The target is a DUF192 domain-containing protein, or possibly one domain of it: MFRRSVPDGYALVFPFDGADTQWLHMLFVPFAIDALWLVDGEVRKRKRLAPFVGLGRGRADTVVELPAGAADGVSVGDEVRLVE

The starting binder is a nanobody, numbered sequentially along its chain: QVQLQESGGGLVQAGGSLRLSCAASGSISSSNDDGWYRQAPGKEREFVAGIKDGGQTIYADSVKGRFTISRDNAKNTVYLQMNSLKPEDTAVYYCAVSLGNRGGGGGGPVYIFLYWGQGTQVTVSS

Computed backbone of the complex, before any changes:
Amino acid sequence: MFRRSVPDGYALVFPFDGADTQWLHMLFVPFAIDALWLVDGEVRKRKRLAPFVGLGRGRADTVVELPAGAADGVSVGDEVRLVE
Amino acid sequence: QVQLQESGGGLVQAGGSLRLSCAASGSISSSNDDGWYRQAPGKEREFVAGIKDGGQTIYADSVKGRFTISRDNAKNTVYLQMNSLKPEDTAVYYCAVSLGNRGGGGGGPVYIFLYWGQGTQVTVSS
Repeated sequence: MFRRSVPDGYALVFPFDGADTQWLHMLFVPFAIDALWLVDGEVRKRKRLAPFVGLGRGRADTVVELPAGAADGVSVGDEVRLVE
Repeated sequence: QVQLQESGGGLVQAGGSLRLSCAASGSISSSNDDGWYRQAPGKEREFVAGIKDGGQTIYADSVKGRFTISRDNAKNTVYLQMNSLKPEDTAVYYCAVSLGNRGGGGGGPVYIFLYWGQGTQVTVSS
């Protein structure tokens, strides 16, 4: 099990009650992001979402949005720790 | 609870036109963004067009100049006018409504909750 911190810079964290399918869209978002779908702190999906048109779907109890490039070293199966 | 129902799909020859409608019922804020997405067999769902509550629109590059999104707030209905249709436009078209905040220039949060309609099939024959 690998453990990784969320990189420096902004991170937007969306926790949910339990894991379910979570859609991320980029409607009217003018820049790319890196998105992570987490279940119990483990990365289940990572996807770069293009400006405006990006769309992603994954099972998650937590979704993390990062600046594009910030998740380049993150792999599915990694454990992510949330820092406030 | 929000319910979305698409209509207006069908079979059309290349070069033809269709107008899709998406009627919304239930508890929808008047300050929501709407979008159209499509999914061809064996492919992932992709963005087609979006409209802000203030009327600003955006389109995928593949449909610019051919498709027009519009909204009638009095009827809670979003439309997609599709002109100059091509066989590669064949897909199930889904409307979607984003709750709450909208994405903005300057780094607002990405909306993660969408309500989806059931989809309407558009088939463009050559």

All structures and binding outcomes here are computed predictions, not measurements.

## Variant 1

Gly103Leu and Val110Tyr alter the binder's CDR3. Gly103 has no consistent partner, while Val110 rests against target Met26, Val29 and Glu65. The pair is expected to leave binding about unchanged, so the starting design remains the baseline. Leu103 reaches target Phe14 and Tyr110 meets Leu12 and Glu65, perhaps just trading one hydrophobic contact for another.

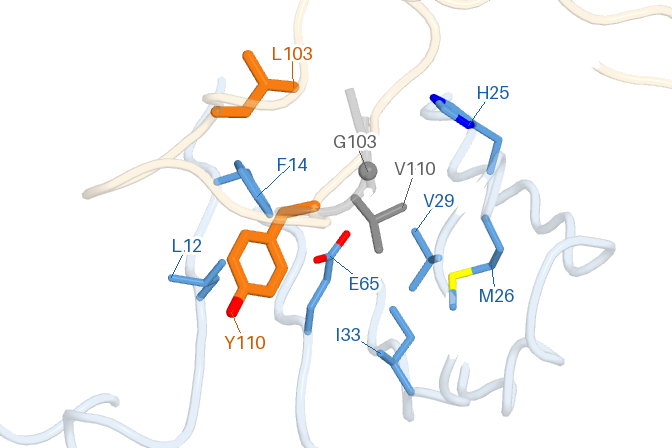
Val110Tyr and Gly103Leu near target Leu12, Phe14 and Glu65, with old side chains gray, new ones orange and target residues blue. These views use one predicted model apiece and draw its polar contacts as dashes; a bond that most other predictions lack is treated as absent in the text.

## Variant 2

Lys52Ile in CDR2 joins Gly108Ser, Val110Ile and Ile112Gln in CDR3. Lys52 lies against target Phe28, Gly108 grazes Phe31, Val110 meets Met26, Val29 and Glu65, and Ile112 contacts Phe14, Phe16 and Leu24. If tested, this should come out behind the baseline. No reliable pose emerges. Polar glutamine in a greasy patch is one suspect among four.

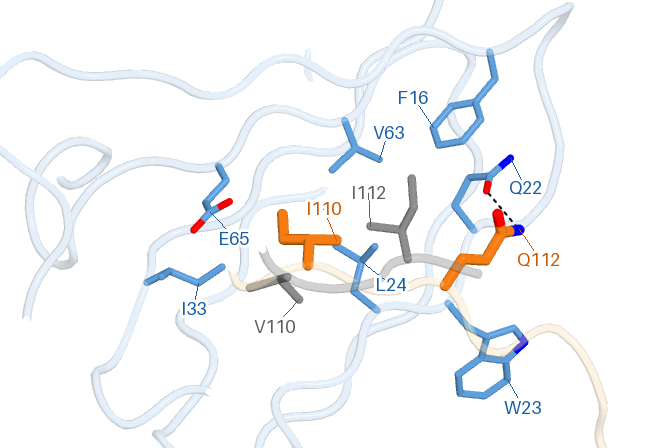
Val110Ile and Ile112Gln near target Phe16, Leu24 and Glu65.

## Variant 3

Gln56Ile changes a CDR2 contact with target Phe28, and Val110Glu changes the contact with Met26, Val29 and Glu65. This variant is predicted to roughly match the baseline, which stays. Ile56 only brushes target Phe28, and Glu110 brushes Phe14 and His25, suggesting that neither original contact is essential.

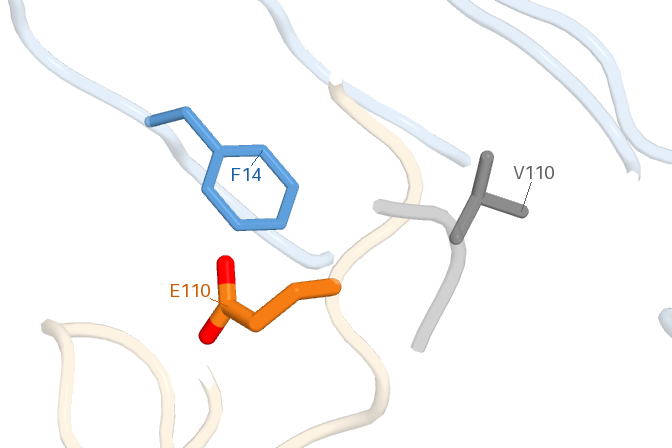
Val110Glu beside target Phe14.

## Variant 4

Asp33Gly and Asp34Glu sit in CDR1, where Asp33 leans on target Phe28 and Asp34 skims Leu27. The prediction flags a possible affinity loss. The complex cannot be placed confidently. Glycine may loosen the loop, or the longer glutamate may crowd a hydrophobic surface.

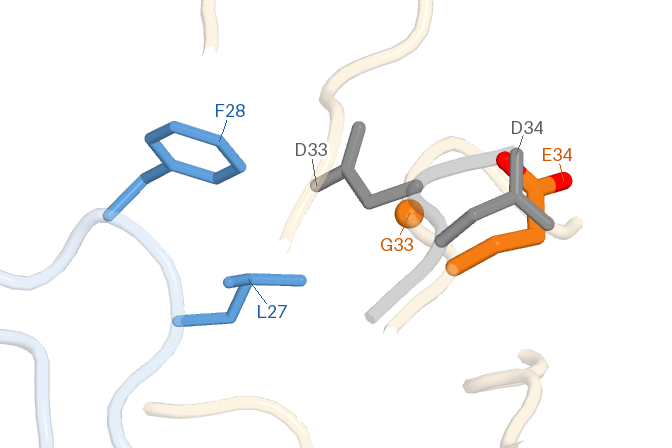
Asp33Gly and Asp34Glu near target Leu27 and Phe28.

## Variant 5

Asp33Asn, Thr57Asp, Gly107Tyr and Tyr111Asp span all three CDRs. Asp33 contacts target Phe28, Thr57 grazes it, Gly107 grazes Phe31, and Tyr111 lies against His25 with a backbone hydrogen bond. Predicted recognition about equals that of the baseline, which is retained. Asp111 keeps the bond without the packing, the light or full Phe28 contacts persist, and binder Phe113 leaves target Phe16. The tyrosine ring seems dispensable here.

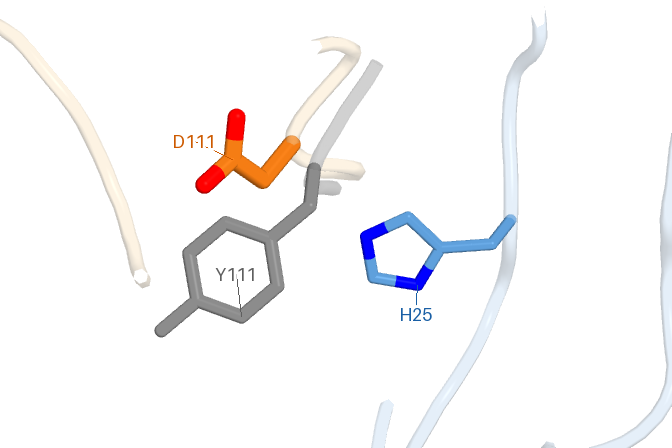
Tyr111Asp beside target His25.

## Variant 6

Gln56Asn comes with Gly104Val, Gly105Tyr and Leu114Gln in CDR3. Gln56 contacts target Phe28 and Leu114 contacts His25, while the glycines have no regular partners. The set is expected to strengthen the complex and becomes the baseline.

Asn56, Val104 and Tyr105 merely brush the target, and Gln114 makes no lasting contact, but the pose shifts. Binder Val110 gains target Phe14, and binder Phe113 swaps Phe16 for His25 and a backbone-to-backbone hydrogen bond with Trp23. This strand-like pairing may explain the gain, though no single substitution can be credited.

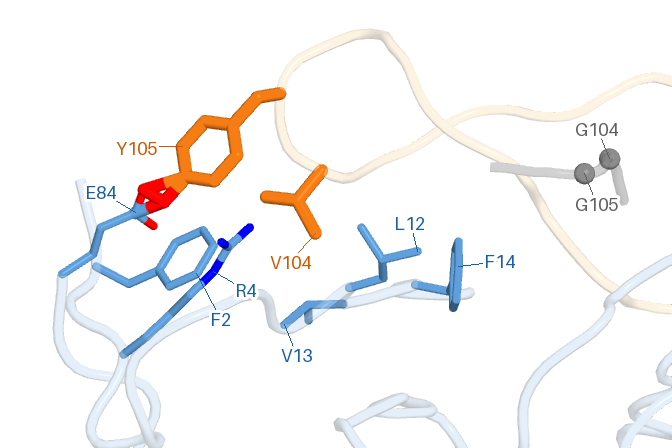
Gly105Tyr and Gly104Val near target Val13, Phe14 and Glu84.

## Variant 7

Asp33Phe and Lys52Tyr add aromatics where Asp33 skims target Leu27 and Phe28 and Lys52 rests on Phe28. If tested, the pair should fall far behind the baseline. The model finds no dependable pose, possibly because two extra rings cannot fit around this target loop.

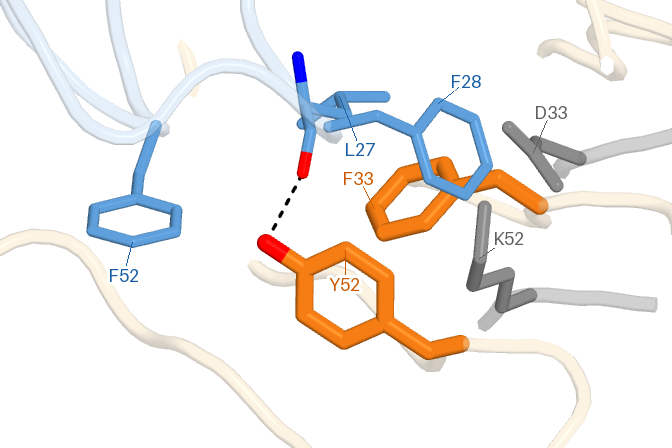
Lys52Tyr and Asp33Phe near target Leu27, Phe28 and Phe52.

## Variant 8

Gly50Leu and Ile58Phe enlarge two CDR2 residues. Gly50 lies just within reach of target Leu27 and Phe28, and Ile58 sits against Phe28 and Phe52. The baseline is predicted to remain by far the better binder. The docking becomes uncertain, and crowding is a plausible cause, since leucine needs room that glycine does not.

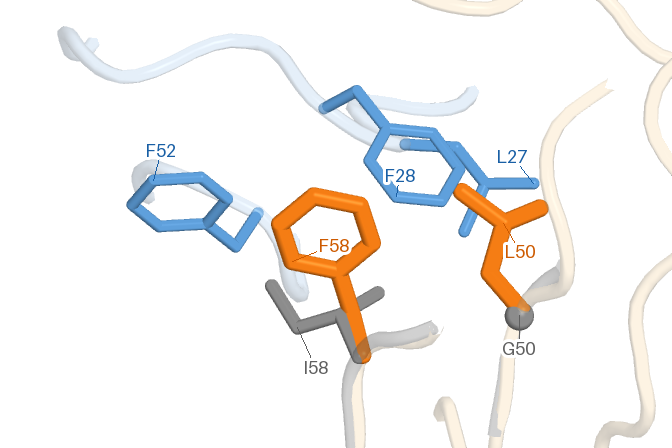
Ile58Phe and Gly50Leu near target Leu27, Phe28 and Phe52.

## Variant 9

Ile58Val trims the contact with target Phe28 and Phe52, and Val104Asn replaces a residue grazing Val13. A possible affinity loss is predicted. Val58 keeps both partners and Asn104 has none, but the pose moves, separating binder Val110 from target Phe14 and binder Tyr111 from target Val29. The cost may lie in this looser CDR3 fit.

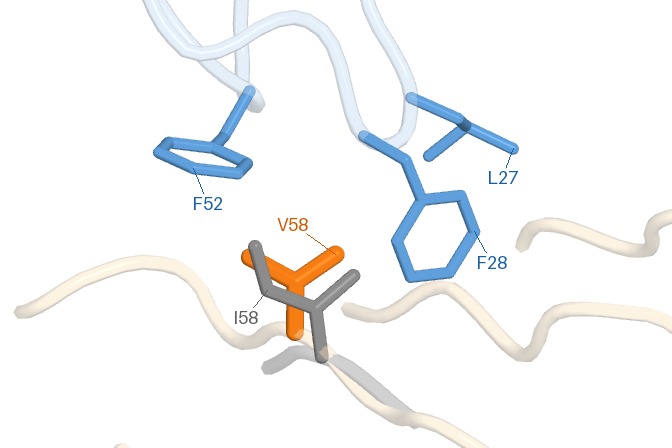
Ile58Val near target Leu27, Phe28 and Phe52.

## Variant 10

Tyr111Phe and Phe113Glu alter the paired stretch of CDR3. Tyr111 bonds to the backbone of target His25 and contacts His25, Val29 and Glu65. Phe113 bonds to the Trp23 backbone and contacts His25, Leu27 and Leu55. Predicted recognition is far poorer than the baseline's. No trustworthy pose remains. A charge between two target leucines is the likelier problem, though the lost hydroxyl could contribute.

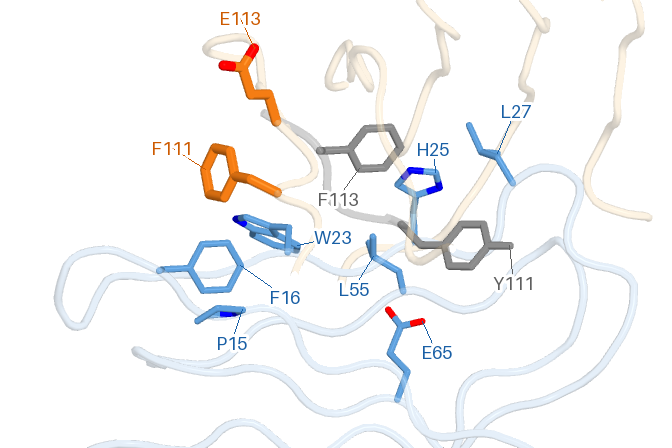
Tyr111Phe and Phe113Glu near target Trp23, His25, Leu27 and Leu55.

## Variant 11

Val104Ser and Tyr105Gly shrink residues that lightly touch target Val13 and Glu84, respectively. The pair is expected to strengthen the complex and is carried forward as the baseline. Neither new residue holds a contact, so contacts do not explain the gain. The bulky pair was apparently unnecessary for the improvement in variant 6.

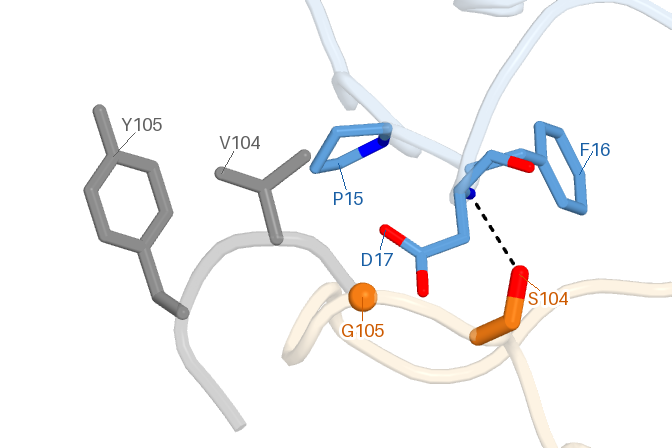
Tyr105Gly and Val104Ser near target Pro15, Phe16 and Asp17.

## Variant 12

Asp34Asn removes a charge at the edge of target Leu27, and Tyr111Arg replaces a residue now held only by its backbone bond to His25. If tested, this should come out ahead, and it becomes the baseline. Asn34 still skims target Leu27. Arg111 keeps the bond, lies along His25 and adds a hydrogen bond to the Leu27 backbone. Arginine's long stem and donor-rich tip plausibly suit both jobs, though Asn34 may also help.

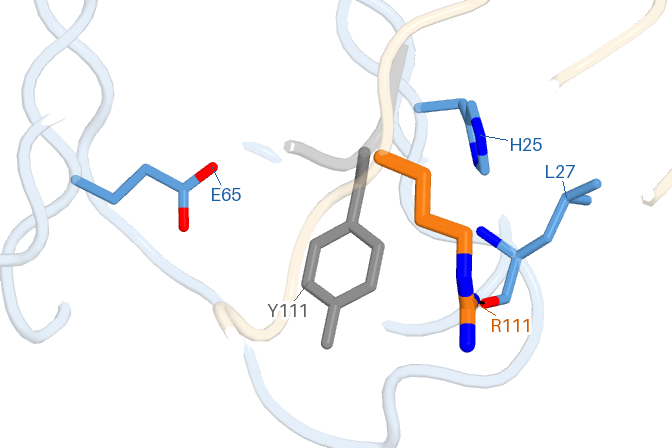
Tyr111Arg near target His25, Leu27 and Glu65.

## Variant 13

Asn56Tyr changes a faint contact with target Phe28, and Ile112Thr changes the residue seated against Phe16 and Leu24. The baseline is predicted to stay much the better binder. Tyr56 now rests on target Phe28, but Thr112 contacts Trp23 in place of both former partners. Threonine is probably too small and polar for that patch.

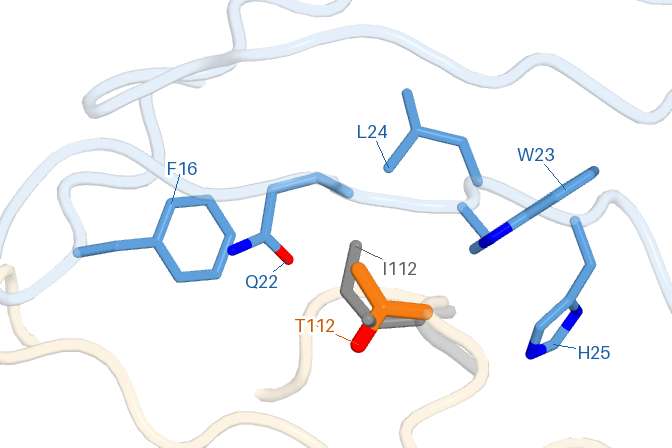
Ile112Thr near target Phe16, Trp23 and Leu24.

## Variant 14

Arg111Gly and Ile112Pro replace the residues holding target His25 and Leu27, and Phe16 and Leu24, respectively. The prediction flags a large affinity loss. Gly111 keeps only a backbone bond to target His25, Pro112 keeps only Phe16, and binder Phe113 loses target Leu27. Flexible glycine beside kinked proline probably suits an extended strand poorly.

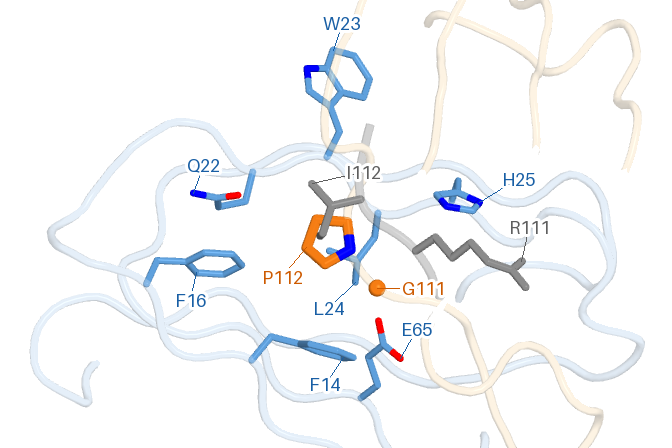
Arg111Gly and Ile112Pro near target Phe16, Leu24 and His25.

## Variant 15

Arg111Trp and Ile112Leu again change the contacts with target His25 and Leu27, and with Phe16 and Leu24. Modelled recognition is far poorer than the baseline's. Trp111 moves to target Met26, Val29, Ile33 and Glu65, and Leu112 to Leu12. The backbone bonds to His25 and Trp23 both vanish, suggesting that new hydrophobic contacts cannot replace the pairing.

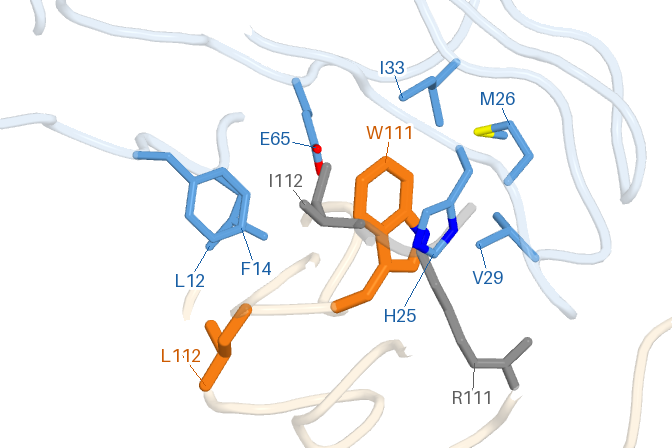
Arg111Trp and Ile112Leu near target Leu12, Met26, Val29 and Ile33.

## Variant 16

Arg111Tyr restores tyrosine at the contact with target His25 and Leu27, while Phe113Ile removes the ring against His25, Leu27 and Leu55. The pair is expected to weaken the complex greatly. Both backbone pairings survive, but Tyr111 lacks the bond to target Leu27, and Ile113 meets Trp23 and His25 without reaching either leucine. Pairing alone appears insufficient.

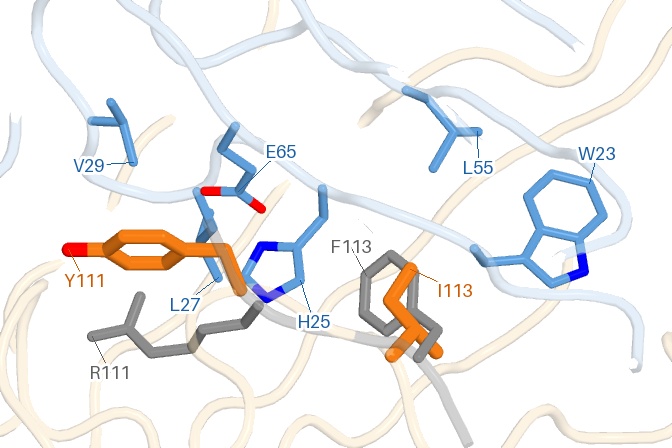
Arg111Tyr and Phe113Ile near target Trp23, His25, Leu27 and Leu55.

## Variant 17

Asn34Ser changes a glancing contact with target Leu27, and Arg111Phe replaces the residue bonded to His25 and Leu27. If tested, this should land far behind the baseline. The pose is unresolved. Phenylalanine's side chain cannot donate a hydrogen bond, which may matter, but serine's share is unknown.

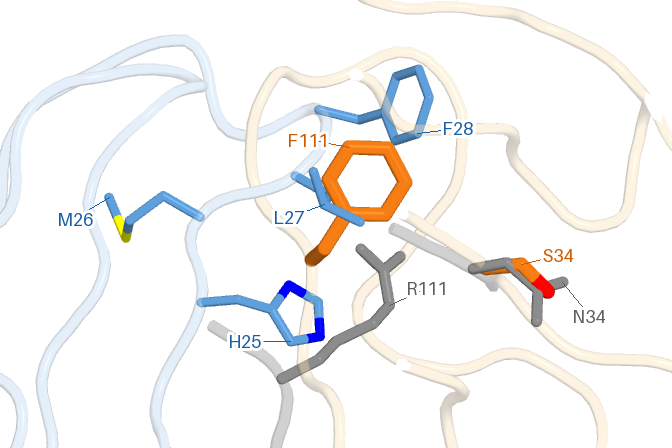
Arg111Phe and Asn34Ser near target His25, Leu27 and Phe28.

## Variant 18

Ile58Val, at target Phe28 and Phe52, accompanies Arg111Gln, Ile112Val and Phe113His, whose original residues pair with target His25 and Trp23 and cover Phe16, Leu24, Leu27 and Leu55. The baseline is predicted to remain far stronger. Val58's contacts and the backbone pairing persist. However, Gln111 misses target Leu27, Val112 trades Leu24 for Trp23, and His113 loses both leucines, so several shortfalls probably add up.

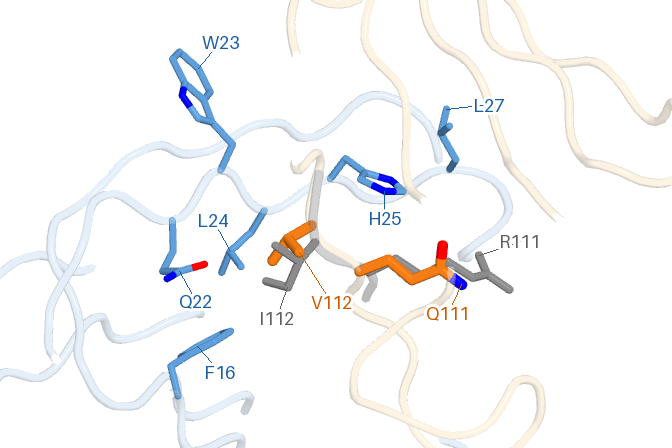
Arg111Gln and Ile112Val near target Phe16, Trp23, His25 and Leu27.

## Variant 19

Arg102Lys changes a CDR3 residue with no stable partner, and Pro109Asp replaces one nestled against target Val29, Phe31 and Glu65. The prediction flags little change in affinity, and the baseline stands. Lys102 stays free and Asp109 only grazes target Phe14, so the proline's contacts seem expendable.

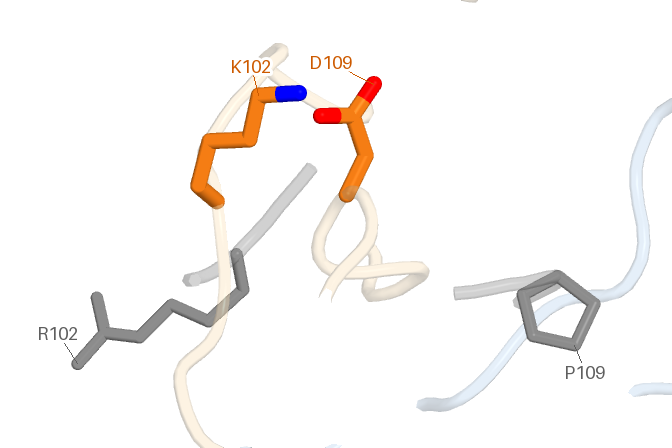
Pro109Asp and Arg102Lys, with no target residue near enough to draw.

## What the predictions favor

The best design is variant 12, carrying Asp34Asn, Gln56Asn, Gly104Ser, Tyr111Arg and Leu114Gln. It has a confidently modelled interface and is predicted to bind far better than the start: QVQLQESGGGLVQAGGSLRLSCAASGSISSSNDNGWYRQAPGKEREFVAGIKDGGNTIYADSVKGRFTISRDNAKNTVYLQMNSLKPEDTAVYYCAVSLGNRGSGGGGPVRIFQYWGQGTQVTVSS

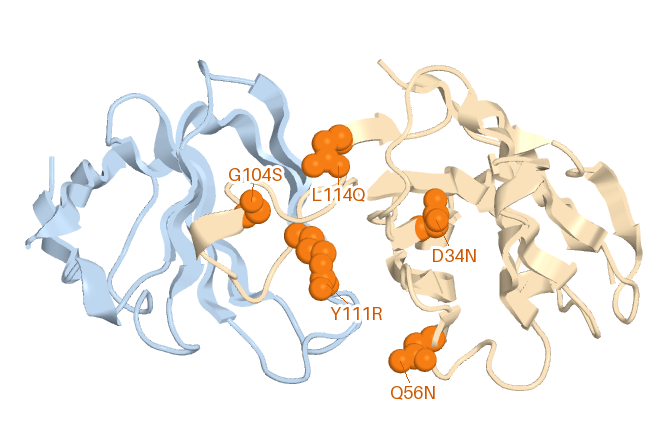
The final complex, with the target pale blue, the binder pale orange and side chains that differ from the start as orange spheres.

The predictions favor a CDR3 that pairs its backbone with target Trp23 and His25 through binder positions 113 and 111. They favor arginine at 111 to reach the target's Leu27 backbone, isoleucine at 112 against Phe16 and Leu24, and phenylalanine at 113 against His25, Leu27 and Leu55. These preferences are inferred from combined substitutions.

Around that core, binder Lys52 and Ile58 meet target Phe28, and binder Ser98 hydrogen-bonds to target His25. The framework, never varied, also contributes. Tyr37, Arg45, Phe47 and Trp116 cover target Trp23, Leu27, Val53 and Leu55, while binder Glu44 forms a salt bridge with target Lys47.

Binder positions 102, 103, 109 and 110 look tolerant, and 104 and 105 do well with small residues. The predictions disfavor added bulk at 33, 50, 52 and 58, smaller or polar residues at 112 and 113, and changes that break the backbone pairing.